# A nanobody against the resolvase RusA

The target, crossover junction endodeoxyribonuclease RusA: METVRLELPIPPLVNHYWRHITIKGTPRTLISARGRDFRKNVMQIVGDEKKALKIDSRVKVNVVVCPPDRRKRDIDGYLKALLDSLTHAGVWLDDEQVDSIYITRGEVVKGGKAVVEILPMEV

The starting nanobody, numbered sequentially along its chain: QVQLQESGGGLVQPGGSLRLSCAASGSISSLSSVGWYRQAPGKQRELVAAIYIGDTIIYADSVKGRFTISRDNAKNTVYLQMNSLKPEDTAVYYCTAYNMRRVKEYWGQGTQVTVSS

A model of the two together, with the target as the first chain:
């Protein structure tokens, strides 16, 4: 496979991506409004750039996350929303295909962003 | 902005060796990847070798075991050692680099490698 590169909006942190509610007395976990908006934005970008490739091989994912400010945030808190939305957008079939993740914090950028690079696991 | 200049191409017999160099005008230690692509006449450009974040190295299957990519950050130079060359390796070889933070891709002008009797 060829290397896939995407520039995305900053993902919501995991605690803002899911919503935990009770429906008819049963606890449920649903995607939040922020989560739905992020999925929609990622799907638009992936579609516009023709990167809904449905990759079916094992992959390595490199991420540079550039936060919108200097507030303390756990770097791994971005990953759930990021991987879920890439799966939803059809970049790959299932995020279980991801065998390696490299994530680093970039500089503060107004509005924040995430830059993603997807590689074959081995060549 | 980074400018890339390749050198070391030329004519070589099958089974021979060449070493390509790529000089960068800026620091390559700040780049997320550096590498080599090639394009033969009438064919699509293909990856040859690249060094990515975390020093992950990827080779095309067609060159594994014959080519070695390396870099010298102090000299801002990327190398491709090409051994056991075949006529199928004949192509223009391009040095490439990518800066993930700026979302910026850089390309050299290319250097011709010709493997022929």
């Amino acid at each position: 496979m060829e290397t896939v590169r995407l520039e995305l909006p900053i993902p919501p942190l995991v605690n803002h991506y899911w919503r935990h509610i009770t429906i008819k007395g049963t606890p449920r976990t649903l995607i939040s409004a922020r989560g739905r908006d992020f999925r929609k934005n990622v799907m638009q970008i992936v579609g516009d750039e023709k990167k809904a490739l449905k990759i079916d091989s094992r992959v390595k994912v490199n991420v540079v996350v550039c936060p919108p400010d200097r507030r303390k945030r756990d770097i791994d808190g971005y990953l759930k929303a990021l991987l879920d939305s890439l799966t939803h957008a059809g970049v790959w079939l299932d995020d279980e295909q991801v065998d390696s993740i490299y994530i680093t914090r970039g500089e503060v950028v107004k509005g924040g962003k995430a830059v993603v690079e997807i590689l074959p696991m081995e060549v | 902005q980074v400018q890339l200049q390749e050198s070391g191409g030329g004519l070589v017999q099958p089974g021979g060796s060449l070493r390509l160099s790529c000089a960068a005008s800026g620091s390559i230690s700040s780049l997320s990847s550096v590498g080599w692509y090639r394009q033969a006449p009438g064919k699509q450009r293909e990856l040859v070798a690249a060094i990515y974040i975390g020093d992950t190295i990827i080779y095309a299957d067609s060159v594994k075991g014959r080519f070695t990519i390396s870099r010298d950050n102090a000299k801002n130079t990327v190398y491709l050692q090409m051994n056991s060359l075949k006529p199928e390796d004949t192509a223009v070889y391009y040095c490439t680099a990518y800066n993930m933070r700026r979302v910026k891709e850089y390309w050299g002008q290319g250097t011709q490698v010709t493997v022929s009797s």

All structures and binding effects described here were computed, and none was measured.

## CDR2 and CDR3 against the target's strands

Round 1 examined Y59Q+V103L. In the binder, Y59 of CDR2 had no steady contact, while V103 of CDR3 rested on target V115. Predicted binding was diminished, and the starting design remained the incumbent. The variant had no reliable pose. Leucine may have fitted less well against V115, but the two substitutions could not be separated.

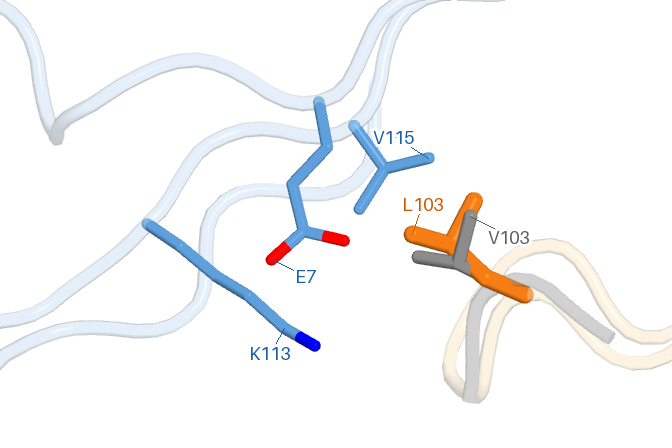
V103L near target E7, K113 and V115, with the old side chain gray, the new one orange and target residues blue. In every panel, a dashed line is a polar contact in that particular model; the text follows the consensus of the predictions, so the two can differ.

Round 2 evaluated Y52N in CDR2, where the tyrosine hydrogen-bonded to target T3 and lay against E117 and L119. This binder was predicted to bind more weakly than the incumbent. It could not be placed with confidence. Asparagine can form hydrogen bonds, but probably lacked the reach and broad face of the ring.

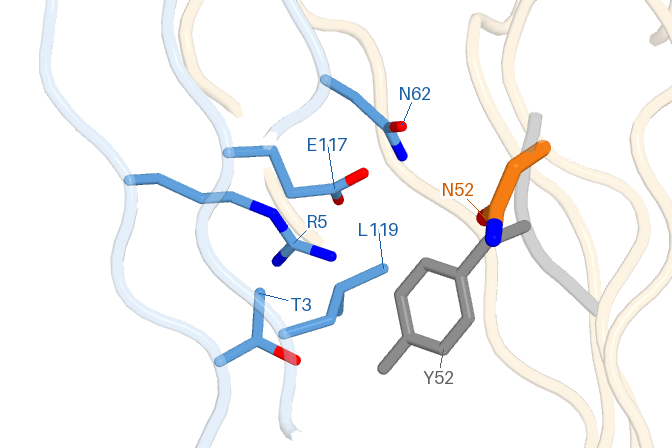
Y52N with target T3, E117 and L119.

Round 3 tried I58Y, replacing a CDR2 isoleucine that touched target L119 and P120. The computed verdict was a probable loss of affinity. No dependable pose emerged to show why tyrosine suited this nonpolar patch less well.

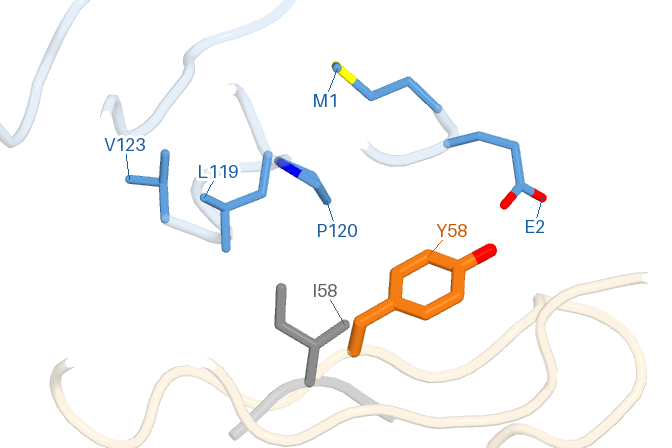
I58Y with target L119, P120 and V123.

Round 4 combined T56V+Y98F. Binder T56, in CDR2, hydrogen-bonded to target K60 and packed against it, while Y98, in CDR3, lay on target R5. Predicted affinity went down, and the pose was uncertain. Each substitution removed a hydroxyl. Only the threonine's had an evident partner, which made T56V the likelier cause, though an unproven one.

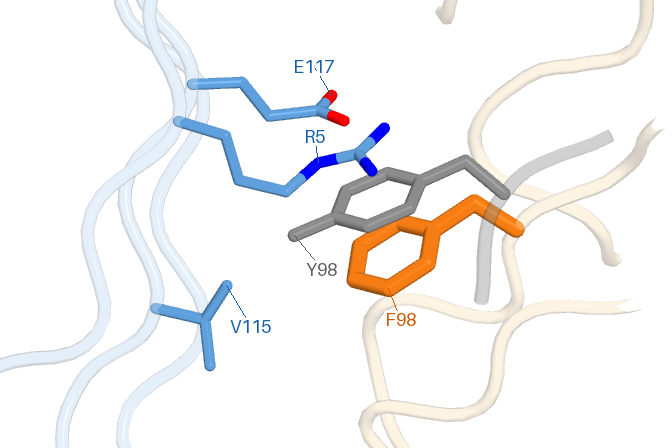
Y98F with target R5, V115 and E117.

## CDR3 on the sheet

Round 5 examined M100Q. This CDR3 methionine spread across target N62, V63, V64, V115, V116 and E117. Modelled binding was diminished, with no settled pose. Glutamine has a similar length, but burying its amide among valines would be costly, so polarity was a plausible cause.

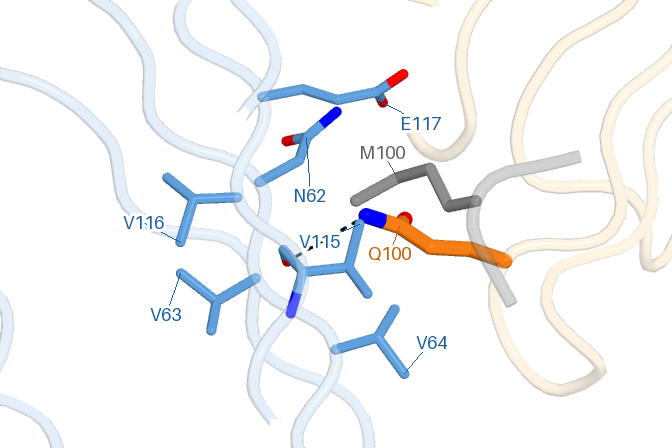
M100Q with target N62 to V64 and V115 to E117.

Round 6 evaluated Y98F+M100I, altering the binder's ring on target R5 and its methionine on the valine-rich patch. The variant was expected to bind more weakly than the incumbent, and its placement was unreliable. Isoleucine preserved nonpolar character, so the methionine's length and flexibility may also have mattered, although the accompanying substitution clouded that inference.

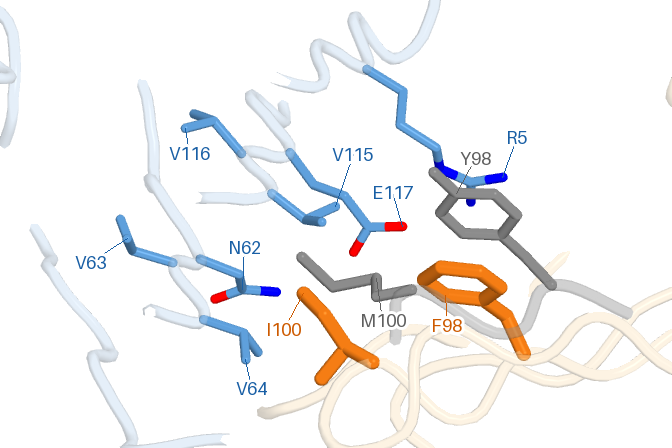
M100I and Y98F with target R5, V64, V115 and E117.

Round 7 paired I58F+M100Q, changing the binder's contact with target L119 and P120 along with the same methionine. The prediction was a probable loss of affinity, without a trustworthy pose. M100Q had already lost alone, so little could be learned about phenylalanine at 58.

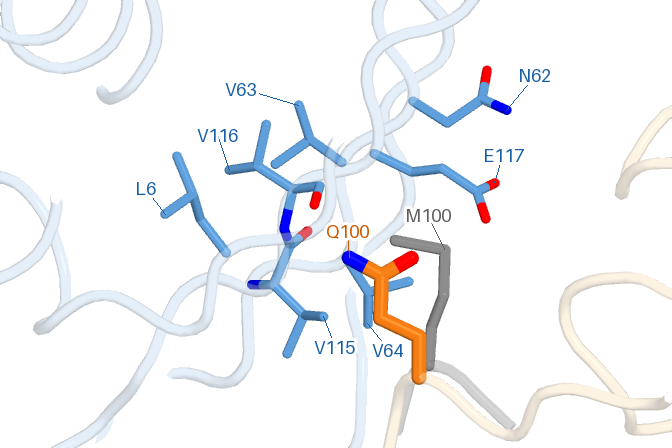
M100Q laid onto the earlier design's pose, with target N62, V64, V115 and E117.

Round 8 tested Y98R at the binder's contact with target R5. Predicted affinity fell, and no clear binding arrangement was found. The substitution exchanged an aromatic face for a positive charge beside another arginine, which probably introduced repulsion.

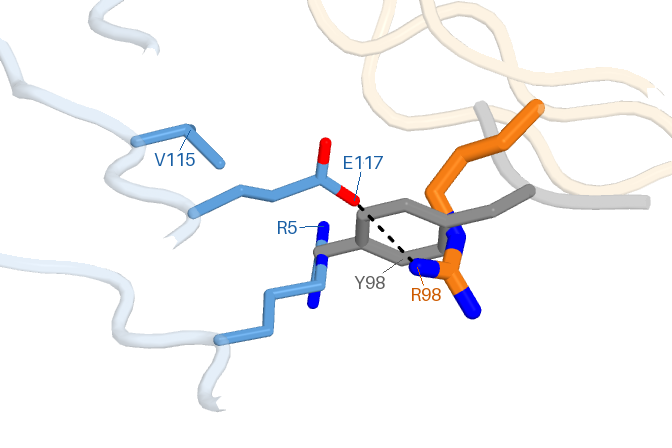
Y98R with target R5, V115 and E117.

Round 9 examined L31F+Y98F. Binder L31, in CDR1, had no steady contact, and Y98 lay on target R5. Predicted binding was enhanced, and this variant became the incumbent.

F98 kept its contact with R5 and added target V115, while F31 stayed clear of the target. CDR3 engaged more widely: R101 hydrogen-bonded to target T104, R102 met target E107, and V103 reached target K113. Binder Y52 lost its hydrogen bond to T3. Phenylalanine evidently could cover R5 without a hydroxyl, suggesting that its partners had caused the losses in rounds 4 and 6. F31 might have helped by shaping the loops, but neither substitution was tested alone.

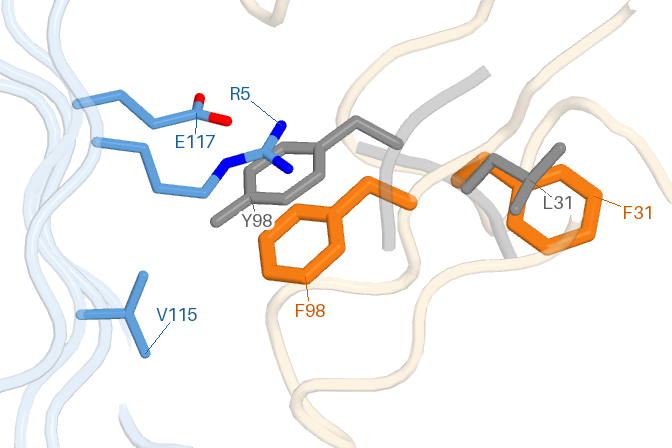
Y98F and L31F with target R5, V115 and E117.

## The CDR2 tip and target Y102

Round 10 evaluated G54L, at a CDR2 glycine with no steady contact. This binder was predicted to bind more strongly than the incumbent and replaced it. L54 made no steady contact either, but its neighbor I53 gained target N62, and binder M100 lost target V115. The benefit may have come indirectly, through a stiffer or shifted loop.

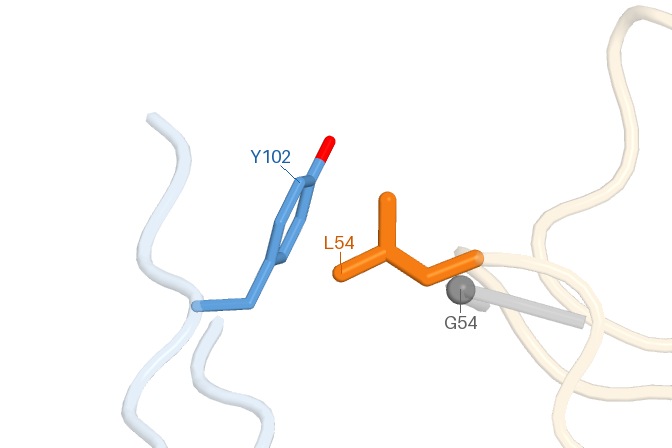
G54L with target Y102.

Round 11 tried I53Y+M100L. Binder I53 touched target N62 and Y102, while M100 covered target N62, V63, V64 and E117. The calculation pointed to a large loss of affinity, and no credible pose remained. Tyrosine may have crowded the loop tip, or branched leucine may have fitted worse than methionine; the pair left this unresolved.

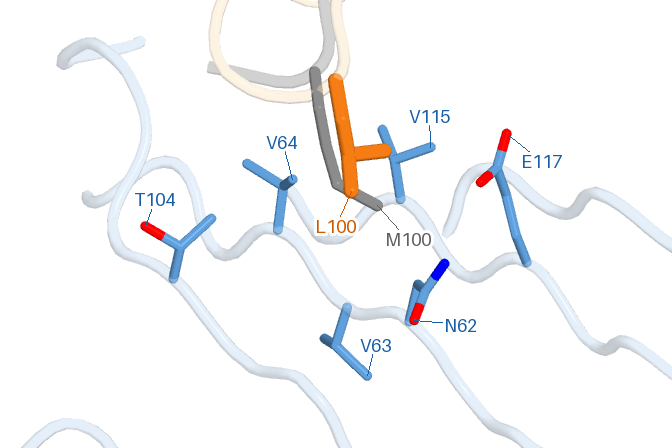
M100L with target N62, V63, V64 and E117.

Round 12 tested I53V, at the same contact with target N62 and Y102. Predicted affinity went up, and the variant became the incumbent. V53 retained both partners. Binder L54 now reached target Y102, and R101 touched target G106. Binder T56, I58 and M100 gave up contacts with target L119, T3 and V63, respectively. Removing one carbon probably let the tip settle better against Y102, consistent with limited room at position 53.

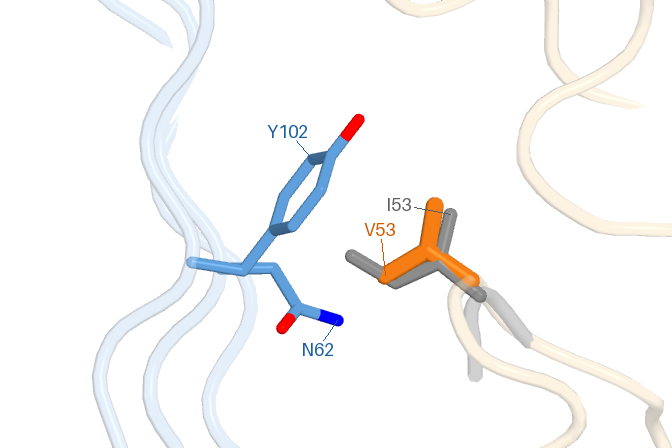
I53V with target N62 and Y102.

## The margins of the interface

Round 13 examined T56V+F98L. Binder T56 hydrogen-bonded to target K60, and F98 lay on target R5 and V115. Modelled binding was greatly diminished, leaving the pose in doubt. Valine cannot accept a hydrogen bond from lysine, and leucine offers arginine no flat aromatic face. Either loss could have been responsible.

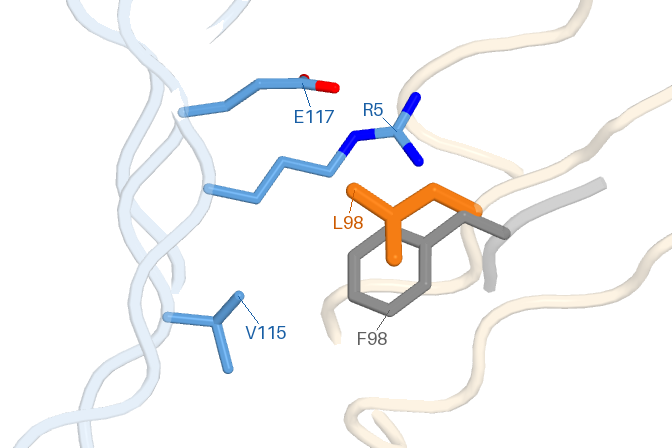
F98L with target R5, V115 and E117.

Round 14 evaluated L54G+I58R. Binder L54 rested on target Y102, and I58 now touched target P120 and V123. The variant was predicted to bind far more weakly than the incumbent and had no convincing pose. It reversed the gain of round 10 while placing a charge against nonpolar residues, and both changes may have contributed.

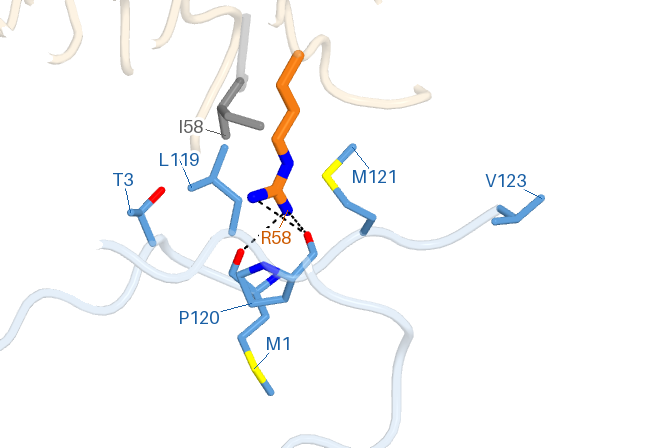
I58R with target L119, P120 and V123.

Round 15 tried Y52H, where the binder's tyrosine lay against target E117 and L119. A large loss of affinity was the computed result, and the complex could not be modelled confidently. Like asparagine, histidine is smaller and more polar than tyrosine. Since the hydrogen bond to target T3 had already gone, the ring's packing seemed the important feature.

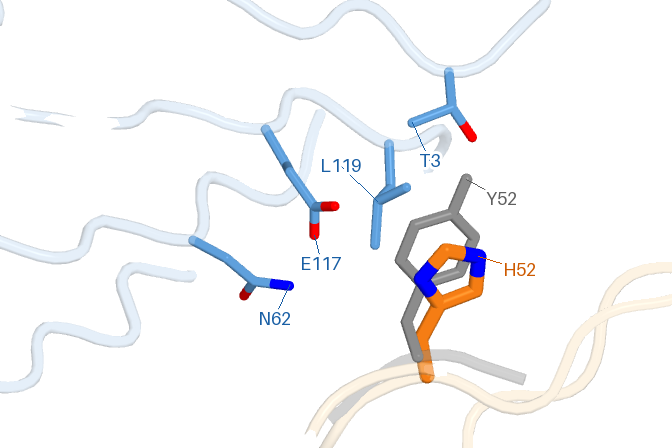
Y52H with target T3, E117 and L119.

Round 16 combined I58W+E105D. Binder I58 touched target P120 and V123, while E105, in CDR3, formed a salt bridge with target R5. Predicted affinity rose, and this variant became the incumbent.

W58 hydrogen-bonded to the backbone of target M1 and packed against T3 and P120. The shorter D105 preserved the salt bridge. Binder Y52 regained contact with target T3, and M100 reached target Y102 while leaving E117. Binder S33 lost its hydrogen bond to R5, and F98 left V115. Tryptophan's broad ring and NH donor may have secured the target's N-terminus in a way tyrosine had not, but the gain belonged to the pair.

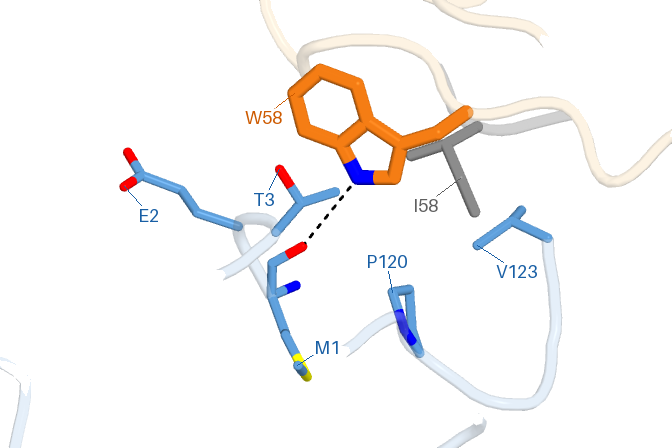
I58W with target M1, T3 and P120.

Round 17 examined L54F+R101N. Binder L54 lay on target Y102. R101, in CDR3, hydrogen-bonded to the backbone of target R105 and paired its own backbone with that of target E107. Predicted binding was sharply diminished, with no reliable pose. Asparagine could in principle keep the backbone pairing but might not reach R105, and phenylalanine might have crowded Y102. Neither explanation was tested separately.

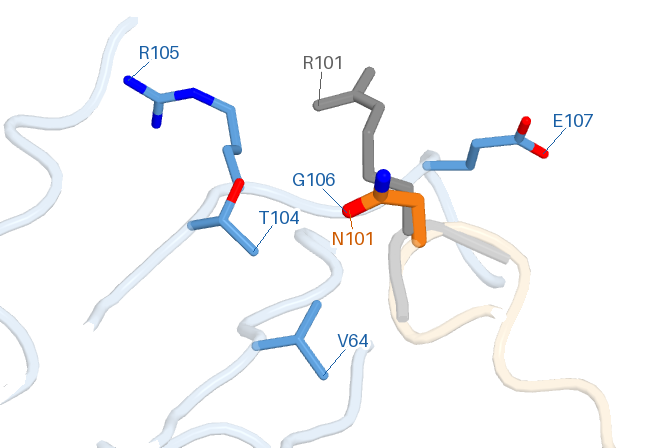
R101N laid onto the earlier design's pose, with target T104, R105, G106 and E107.

## What the RusA surface asks of a binder

The best design came from round 16 and carried L31F+I53V+G54L+I58W+Y98F+E105D. It had a confidently modelled interface and was predicted to bind far better than the start.

Its sequence: QVQLQESGGGLVQPGGSLRLSCAASGSISSFSSVGWYRQAPGKQRELVAAIYVLDTIWYADSVKGRFTISRDNAKNTVYLQMNSLKPEDTAVYYCTAFNMRRVKDYWGQGTQVTVSS

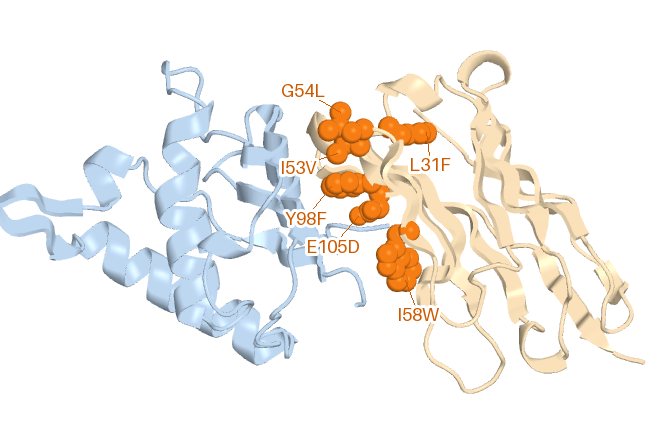
The final complex, with the target pale blue, the binder pale orange and the side chains that differ from the start as orange spheres.

In CDR2, the predictions favored tyrosine at 52 over target T3, E117 and L119, and a compact valine at 53 beside leucine at 54, both against target Y102. The best design also kept the hydroxyl of T56 for target K60 and placed tryptophan at 58 by the target's N-terminus and P120.

In CDR3, they favored an aromatic ring at 98 and an acid at 105, both engaging target R5, and a flexible, nonpolar methionine at 100 over target V64, Y102 and T104. Binder R101 bonded to the target's backbone, R102 formed a salt bridge with target E107, and V103 covered target K113 and V115.

The clearest things to avoid, each predicted to weaken binding on its own, were smaller polar residues at binder position 52, tyrosine at 58, glutamine at 100 and arginine at 98. Positions without steady contacts also deserved attention, since G54L improved predicted binding before its side chain had found a partner.